# An antibody Fv against a DUF2158 domain-containing protein

The starting design was an antibody Fv modelled against the strands of a DUF2158 domain-containing protein from Pseudomonadota.

Target: MSFQVGDVVQLNSGGPAMTVTHVGEKKFQHGGVAPIVACTWFEGTKLNKDTFKPEILSKVEKQA

Starting design: VH: QVQLVQSGAEVKKPGASVKVSCKASGYNFTSDAIEWVRQAPRQGLEWMGEIFPFDGITRLNQKFKDRVTMTRDTSTSTVYMELSSLRSEDTAVYYCARNYNFIPMAYWGQGTLVTVSS VL: DIVMTQTPLSLSVTPGQPASISCRSSQSLEDIYGFTSLYWYLHKPGQPPQLLIYEVSNRASGVPDRFSGSGSGTDFTLKISRVEAEDVGVYYCMQEGISSDTFGGGTKVEIK

Backbone model:
Amino acid sequence: MSFQVGDVVQLNSGGPAMTVTHVGEKKFQHGGVAPIVACTWFEGTKLNKDTFKPEILSKVEKQA
Amino acid sequence: QVQLVQSGAEVKKPGASVKVSCKASGYNFTSDAIEWVRQAPRQGLEWMGEIFPFDGITRLNQKFKDRVTMTRDTSTSTVYMELSSLRSEDTAVYYCARNYNFIPMAYWGQGTLVTVSS
Amino acid sequence: DIVMTQTPLSLSVTPGQPASISCRSSQSLEDIYGFTSLYWYLHKPGQPPQLLIYEVSNRASGVPDRFSGSGSGTDFTLKISRVEAEDVGVYYCMQEGISSDTFGGGTKVEIK
Repeated sequence: MSFQVGDVVQLNSGGPAMTVTHVGEKKFQHGGVAPIVACTWFEGTKLNKDTFKPEILSKVEKQA
Repeated sequence: QVQLVQSGAEVKKPGASVKVSCKASGYNFTSDAIEWVRQAPRQGLEWMGEIFPFDGITRLNQKFKDRVTMTRDTSTSTVYMELSSLRSEDTAVYYCARNYNFIPMAYWGQGTLVTVSS
Repeated sequence: DIVMTQTPLSLSVTPGQPASISCRSSQSLEDIYGFTSLYWYLHKPGQPPQLLIYEVSNRASGVPDRFSGSGSGTDFTLKISRVEAEDVGVYYCMQEGISSDTFGGGTKVEIK
């Protein structure tokens, strides 16, 4: 499953809905390259960001 | 070529507001976040916040949360940083900087001097 | 917030000699994937800051190989193997966090 900027996702384990802000690859310190997805989410009124491997994310259906 | 071109120097009185612009070119404006950093005289670099141009959402340094507003205009590929209730300690050079591929502040604007004096 | 502490505050270096700058964080900068969000910037006189090193040890494009970064966890080092006149300026480490980014206090490098 591929992701794109603007997708709404969540961790497969649960948690808040998050917005994808960047999709790309990162180089591991031990070599190799892996796809990585950057996301933002709110904690109250505070915006947080982090990066995640795509296999632990699922798309969330958007409300119209 | 990636360029970030900022608005010119400003002189303000305490209590006023200043709005600095940062025009981006040479890349897809919505693909990467823009961060704002300032440097007061004889001080280090201080992170102020970050705007995601795709949706305009901001991540802000708590120190400035009540006084700073960051916005963008996708039609002109421009971000804005507005700092209100200015104090003399807000005298600084203000920089915008573009992230690149998970790398923060990879490309920098030329800086905008804001002087706050009575 | 994560505190970034740089030492020394300034260095005065004979041209051609090495320089070493330390950066320590108040908590580990390594994430669960093994990435470490630690960066080095150089602020030369009369210029905007510039990226030197990303993710601890990777040189940004155009940065000479006399610059190297190392470290892990909470302790990081920037080394210049042979300082040149063009290396004068203030060096900053920076961490990229979940809610905020934080610069170290800076290390001024001068030629004596």

All structures and effects described here came from computation, not from experiment. The prefixes H: and L: mark the binder's heavy and light chains, and unprefixed residues belong to the target. Numbering is sequential along each chain.

In the heavy chain, H:Phe52, H:Phe54 and H:Ile57 covered a patch that included Val5, Thr21, Phe42 and Leu47, while H:Phe102 lay against His22, Ile36 and their neighbours. The light chain set L:Tyr33 against Phe52, L:Phe35 against Phe28 and L:Ile98 against Trp41. H:Glu50 and L:Glu96 formed salt bridges with Lys49, and L:Glu55 paired with Lys26. Each variant was compared with the parent sequence, meaning the best design up to that point.

## 1. H:Phe102→Lys

After H:Phe102→Lys, the binder was predicted to hold the target far more loosely than the parent sequence did. The CDR-H3 ring had rested on His22, Gly24, Glu25, Lys26, Ile36, Ala38 and Thr51, whereas the variant could not be placed reliably. Losing a broad nonpolar face and adding positive charge near Lys26 probably both hurt.

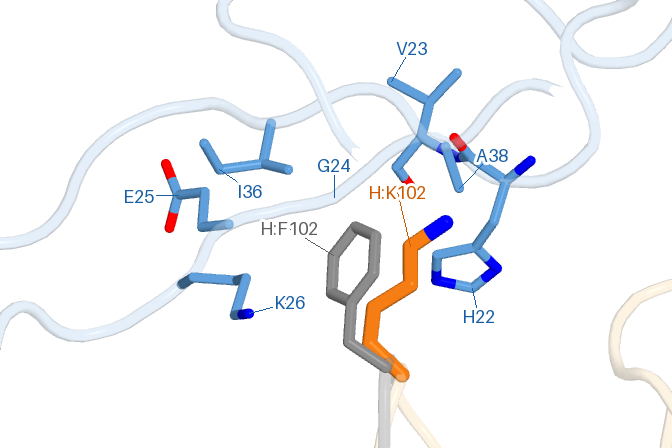
H:Phe102→Lys laid onto the parent pose near target His22, Lys26 and Ile36, with the old side chain gray, the new one orange and target residues blue. Throughout, dashed lines are the polar contacts of just the one model drawn; some don't hold up in repeat predictions, and the text doesn't count them.

## 2. H:Asn101→Asp

As a variant of the parent sequence, H:Asn101→Asp was a stronger predicted binder, and the edit was carried forward. This CDR-H3 asparagine had only grazed His22 and Glu25, but aspartate formed a hydrogen bond to His22. Elsewhere, H:Arg59 gained contact with Leu47. A carboxylate is a stronger acceptor than an amide of similar size, which may explain the improvement.

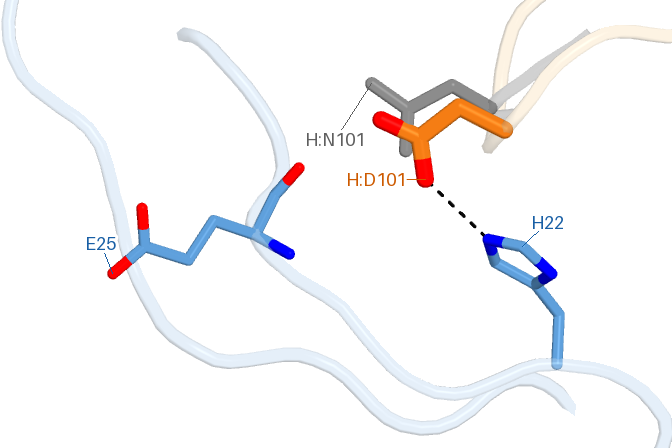
H:Asn101→Asp beside target His22 and Glu25.

## 3. L:Tyr54→Lys

Carrying L:Tyr54→Lys, the modelled complex appeared far less stable than that of the parent sequence. This framework tyrosine had merely brushed Lys27, and the variant yielded no dependable pose. So light a contact did not explain so large a loss, although repulsion between the new lysine and Lys27 may have contributed.

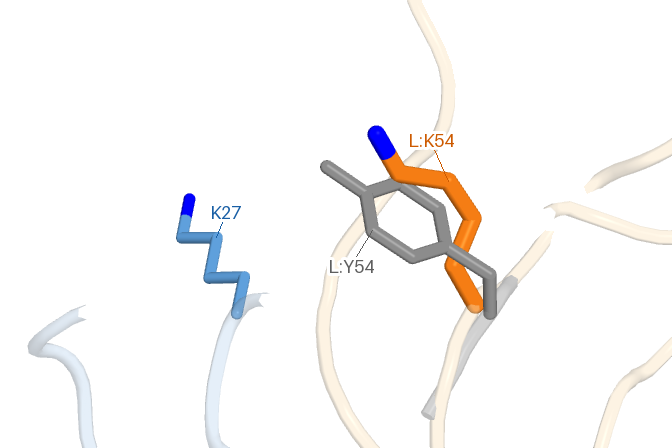
L:Tyr54→Lys laid onto the parent pose beside target Lys27.

## 4. H:Phe102→Leu

With H:Phe102→Leu, the binder was predicted to bind less tightly. Leucine kept His22 and Ile36 and touched Ala38, but lost the ring's contacts with Gly24, Glu25, Lys26 and Thr51. New packing between L:Glu55 and Lys26 did not compensate. Hydrophobicity alone seemed insufficient at a site where the flat ring covered more surface.

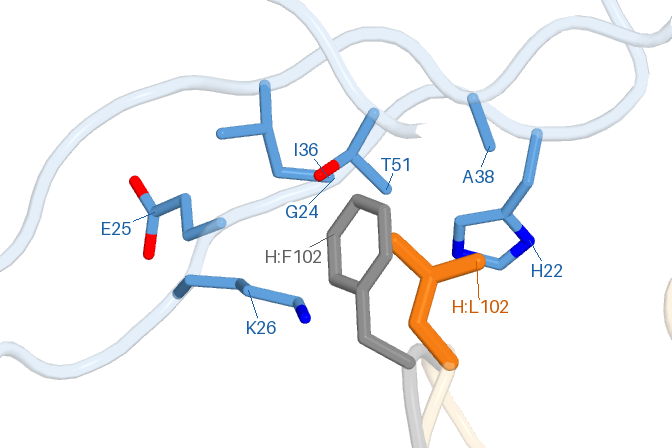
H:Phe102→Leu among target His22, Gly24, Glu25, Lys26, Ile36, Ala38 and Thr51.

## 5. L:Phe35→Leu

The binder bearing L:Phe35→Leu was expected to engage the target less tightly than the parent sequence did. In CDR-L1, phenylalanine had lain against Lys26, Lys27, Phe28 and Ile36. The variant's pose was uncertain, but a smaller, branched side chain plausibly fitted this surface of lysine methylenes and hydrophobic groups less well.

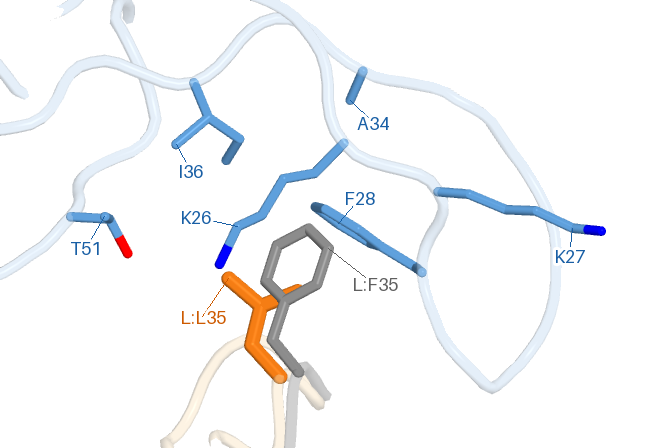
L:Phe35→Leu near target Lys26, Lys27, Phe28 and Ile36.

## 6. L:Phe35→Val

L:Phe35→Val counted as a heavy loss for predicted binding. No trustworthy pose showed what became of the contacts with Lys26, Lys27, Phe28 and Ile36. Valine is shorter than leucine and incurred the larger penalty, suggesting that this position needed reach and surface area. Phenylalanine stayed.

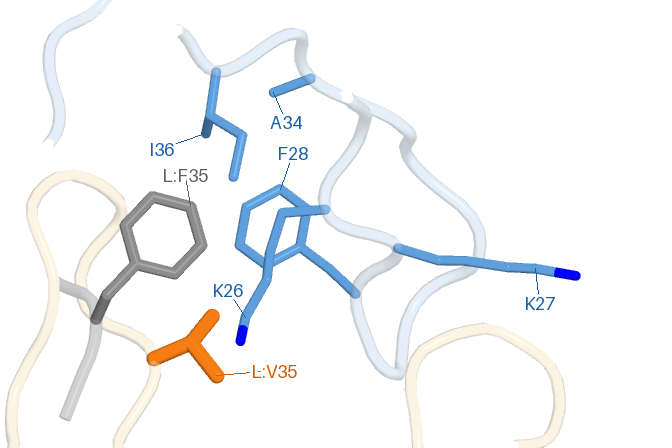
L:Phe35→Val near target Lys26, Lys27, Phe28, Ala34 and Ile36.

## 7. H:Phe102→Glu

After H:Phe102→Glu, the binder's computed hold on the target was much looser than that of the parent sequence. The ring spanning His22, Lys26 and Ile36 was gone, and the complex could not be modelled with confidence. Both charges had now fared worse than leucine, consistent with a site that preferred a broad, uncharged surface.

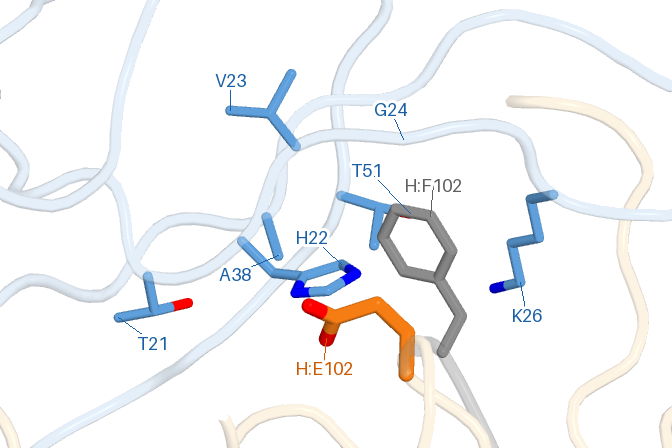
H:Phe102→Glu laid onto the parent pose near target His22, Gly24, Lys26 and Thr51.

## 8. L:Val56→Ile

The L:Val56→Ile variant was predicted to be about as effective a binder as the parent sequence, which was retained. Valine in CDR-L2 had packed against Gln29, in a target loop, while isoleucine only skimmed it. The extra carbon apparently found nothing useful to fill.

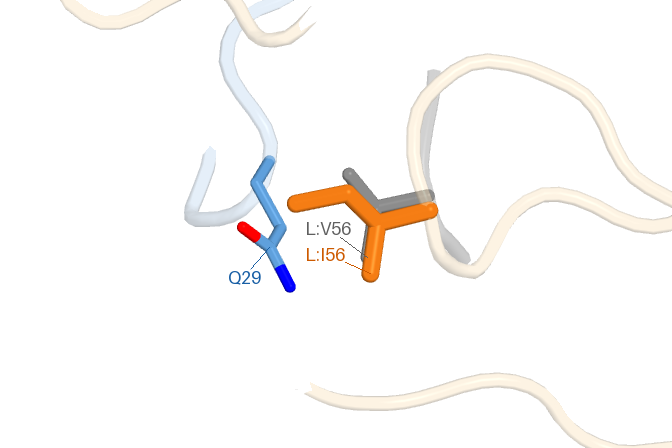
L:Val56→Ile beside target Gln29.

## 9. L:Ile98→Leu

Carrying L:Ile98→Leu, the computed complex appeared much less stable than that of the parent sequence. This CDR-L3 isoleucine had nestled against Trp41 and Asn48, with its backbone hydrogen-bonded to the backbone of Lys49. Moving the side-chain branch may have disturbed that fit, but without a reliable pose the size of the loss remained unexplained.

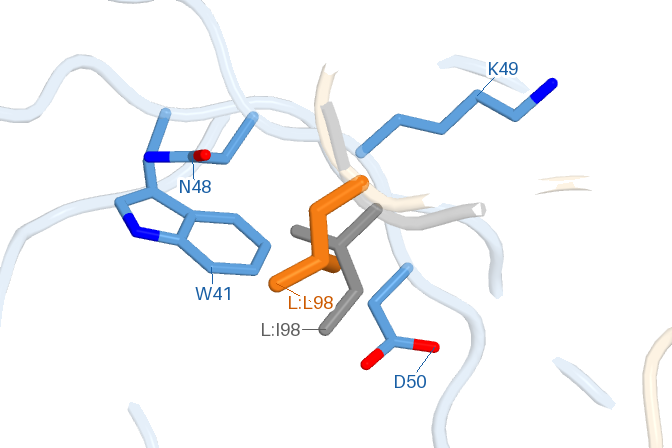
L:Ile98→Leu near target Trp41, Asn48, Lys49 and Asp50.

## 10. H:Asp101→His

With H:Asp101→His, the binder was expected to bind far less tightly. Aspartate had hydrogen-bonded to His22, and the histidine variant gave no convincing arrangement. The bulkier ring, lacking the negative charge, was probably a poor partner for His22 and may have crowded the site.

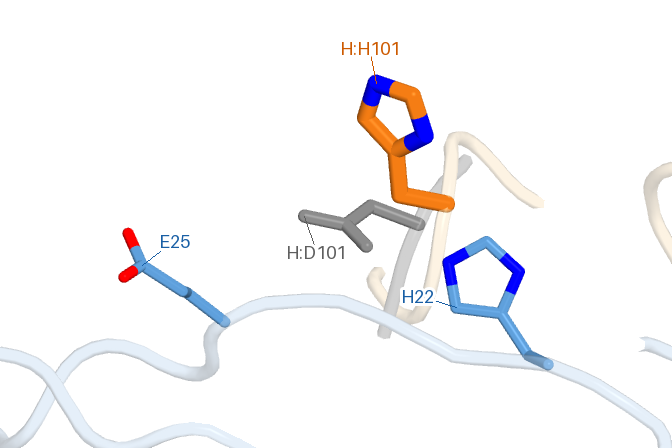
H:Asp101→His laid onto the parent pose beside target His22 and Glu25.

## 11. L:Ile98→Glu

The binder bearing L:Ile98→Glu was predicted to engage the target far less tightly than the parent sequence did. Its placement was too uncertain to assign contacts. Glutamate may have given up isoleucine's packing against Trp41 and Asn48 while bringing a negative charge close to Asp50.

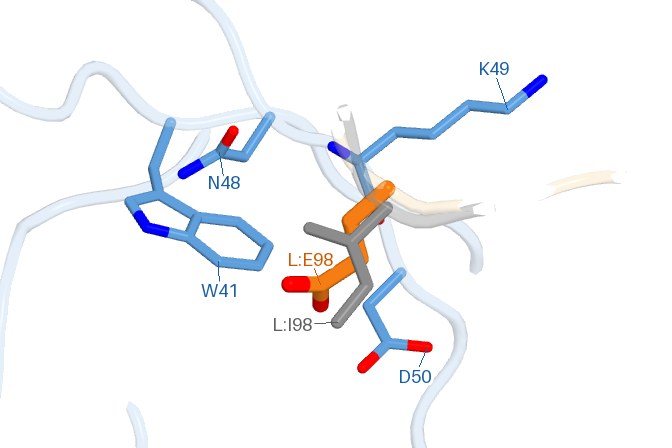
L:Ile98→Glu laid onto the parent pose near target Trp41, Asn48, Lys49 and Asp50.

## 12. L:Glu96→Asp

L:Glu96→Asp counted as a loss for predicted binding. Glutamate in CDR-L3 had both packed against Lys49 and formed a salt bridge with it. Aspartate, a methylene shorter, preserved the bridge but not the packing. Length therefore seemed to matter as well as charge, and glutamate stayed.

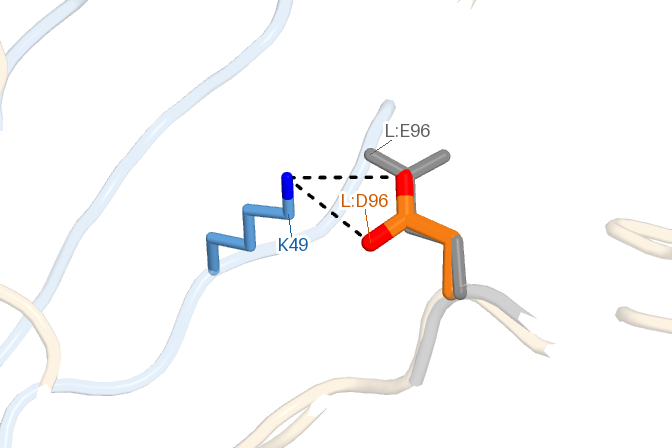
L:Glu96→Asp beside target Lys49.

## 13. L:Tyr33→Phe

After L:Tyr33→Phe, the binder was predicted to hold the target more tightly than the parent sequence did, and the edit was kept. The CDR-L1 ring still met Phe52 and Lys53 and now reached Ile56 too. In the starting design, tyrosine had hydrogen-bonded to the Lys53 backbone, but that bond was already absent in the parent sequence. Removing the hydroxyl may thus have cost little and let the ring settle against nonpolar neighbours.

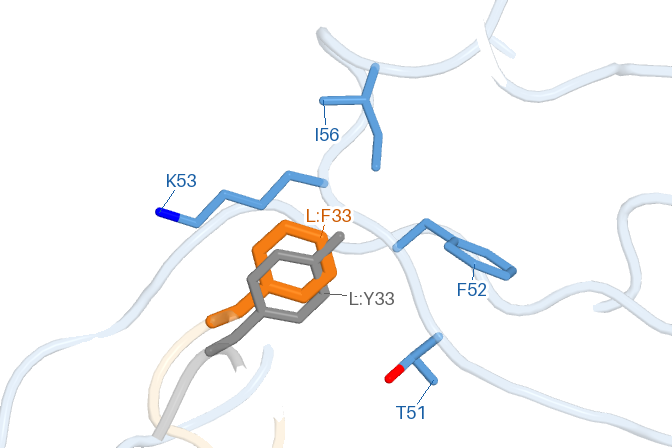
L:Tyr33→Phe near target Thr51, Phe52, Lys53 and Ile56.

## 14. H:Ile57→Leu

As a variant of the parent sequence, H:Ile57→Leu was computed to be a stronger binder and was carried forward. Both isomers contacted Phe42 and Leu47 from CDR-H2, while nearby H:Phe54 gained contact with Gly6 and lost it with Thr21. The loop may have seated more comfortably, though the contacts alone did not account for the gain.

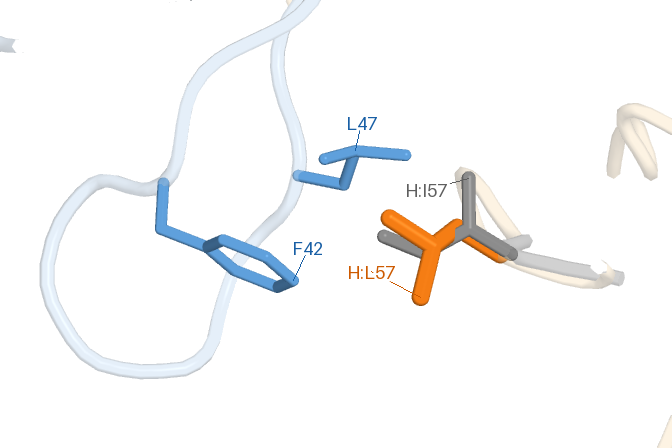
H:Ile57→Leu beside target Phe42 and Leu47.

## 15. L:Ile98→Arg

Carrying L:Ile98→Arg, the modelled complex appeared about as stable as that of the parent sequence, and isoleucine was retained. Arginine preserved the packing against Trp41 and Asn48 and the backbone bond to Lys49, and added a salt bridge to Asp50. Its unbranched stem apparently fitted where leucine had not, while the new bridge may only have offset the cost of desolvating and ordering a long, charged side chain.

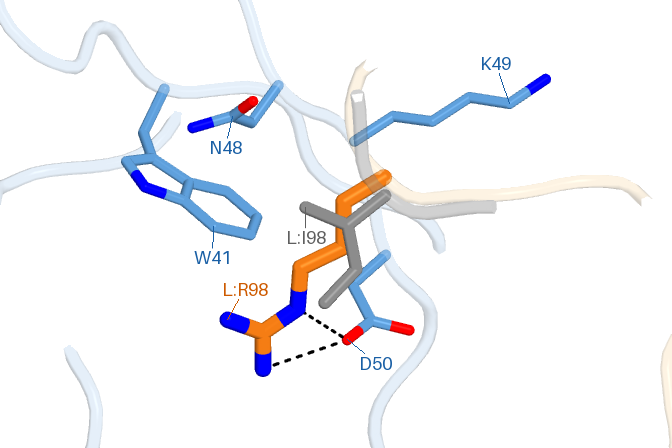
L:Ile98→Arg near target Trp41, Asn48, Lys49 and Asp50.

## 16. L:Val56→Ser

With L:Val56→Ser, the binder was predicted to bind less tightly. Valine had rested on Gln29, but serine made no lasting target contact. Neighbouring L:Glu55 gained a salt bridge with Lys26 while losing Phe28 and Gln29, and H:Phe102 lost Glu25. Since isoleucine had been tolerated with little direct contact, nonpolar bulk here may have served mainly to position CDR-L2.

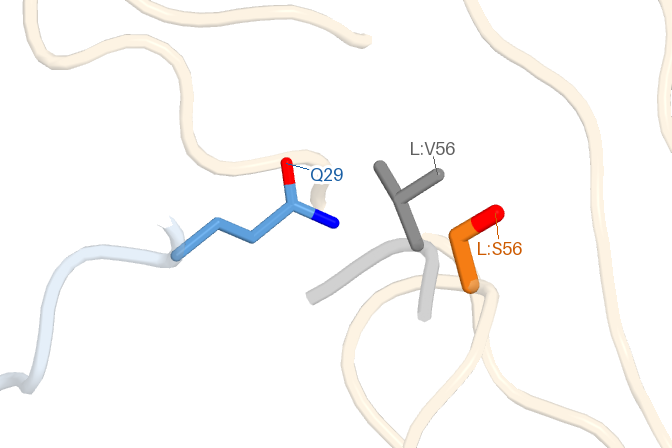
L:Val56→Ser beside target Gln29.

## The resulting design and the target's preferences

The best design combined H:Asn101→Asp, L:Tyr33→Phe and H:Ile57→Leu. Its predicted binding was far better than that of the starting design, and its interface was modelled with moderate confidence.

Final design: VH: QVQLVQSGAEVKKPGASVKVSCKASGYNFTSDAIEWVRQAPRQGLEWMGEIFPFDGLTRLNQKFKDRVTMTRDTSTSTVYMELSSLRSEDTAVYYCARNYDFIPMAYWGQGTLVTVSS VL: DIVMTQTPLSLSVTPGQPASISCRSSQSLEDIFGFTSLYWYLHKPGQPPQLLIYEVSNRASGVPDRFSGSGSGTDFTLKISRVEAEDVGVYYCMQEGISSDTFGGGTKVEIK

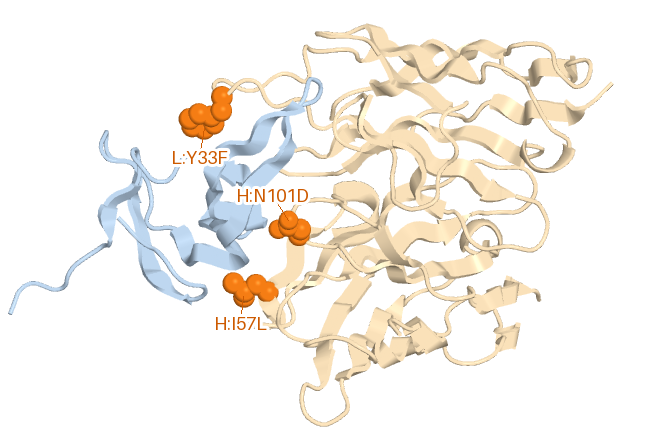
The whole final complex, with the target pale blue, the binder pale orange and the side chains that differ from the start as orange spheres.

The predictions favored phenylalanine at H:102 and L:35, around target Lys26 and Ile36, and at L:33, against Phe52 and Ile56. They preferred leucine to isoleucine at H:57, facing Phe42 and Leu47. Among polar contacts, they favored a compact aspartate at H:101 for His22 and the longer glutamate at L:96 for Lys49. Position L:98 accepted isoleucine or arginine, each preserving the Trp41 packing and the backbone bond, and L:56 accepted valine or isoleucine.

The choices to avoid, by the same predictions, were smaller aliphatic residues at H:102 or L:35, either charge at H:102, histidine at H:101, lysine at L:54, serine at L:56, a shortened acid at L:96, and leucine or glutamate at L:98. Even within one chemical class, the favored side chain depended on the shape and reach that each site required.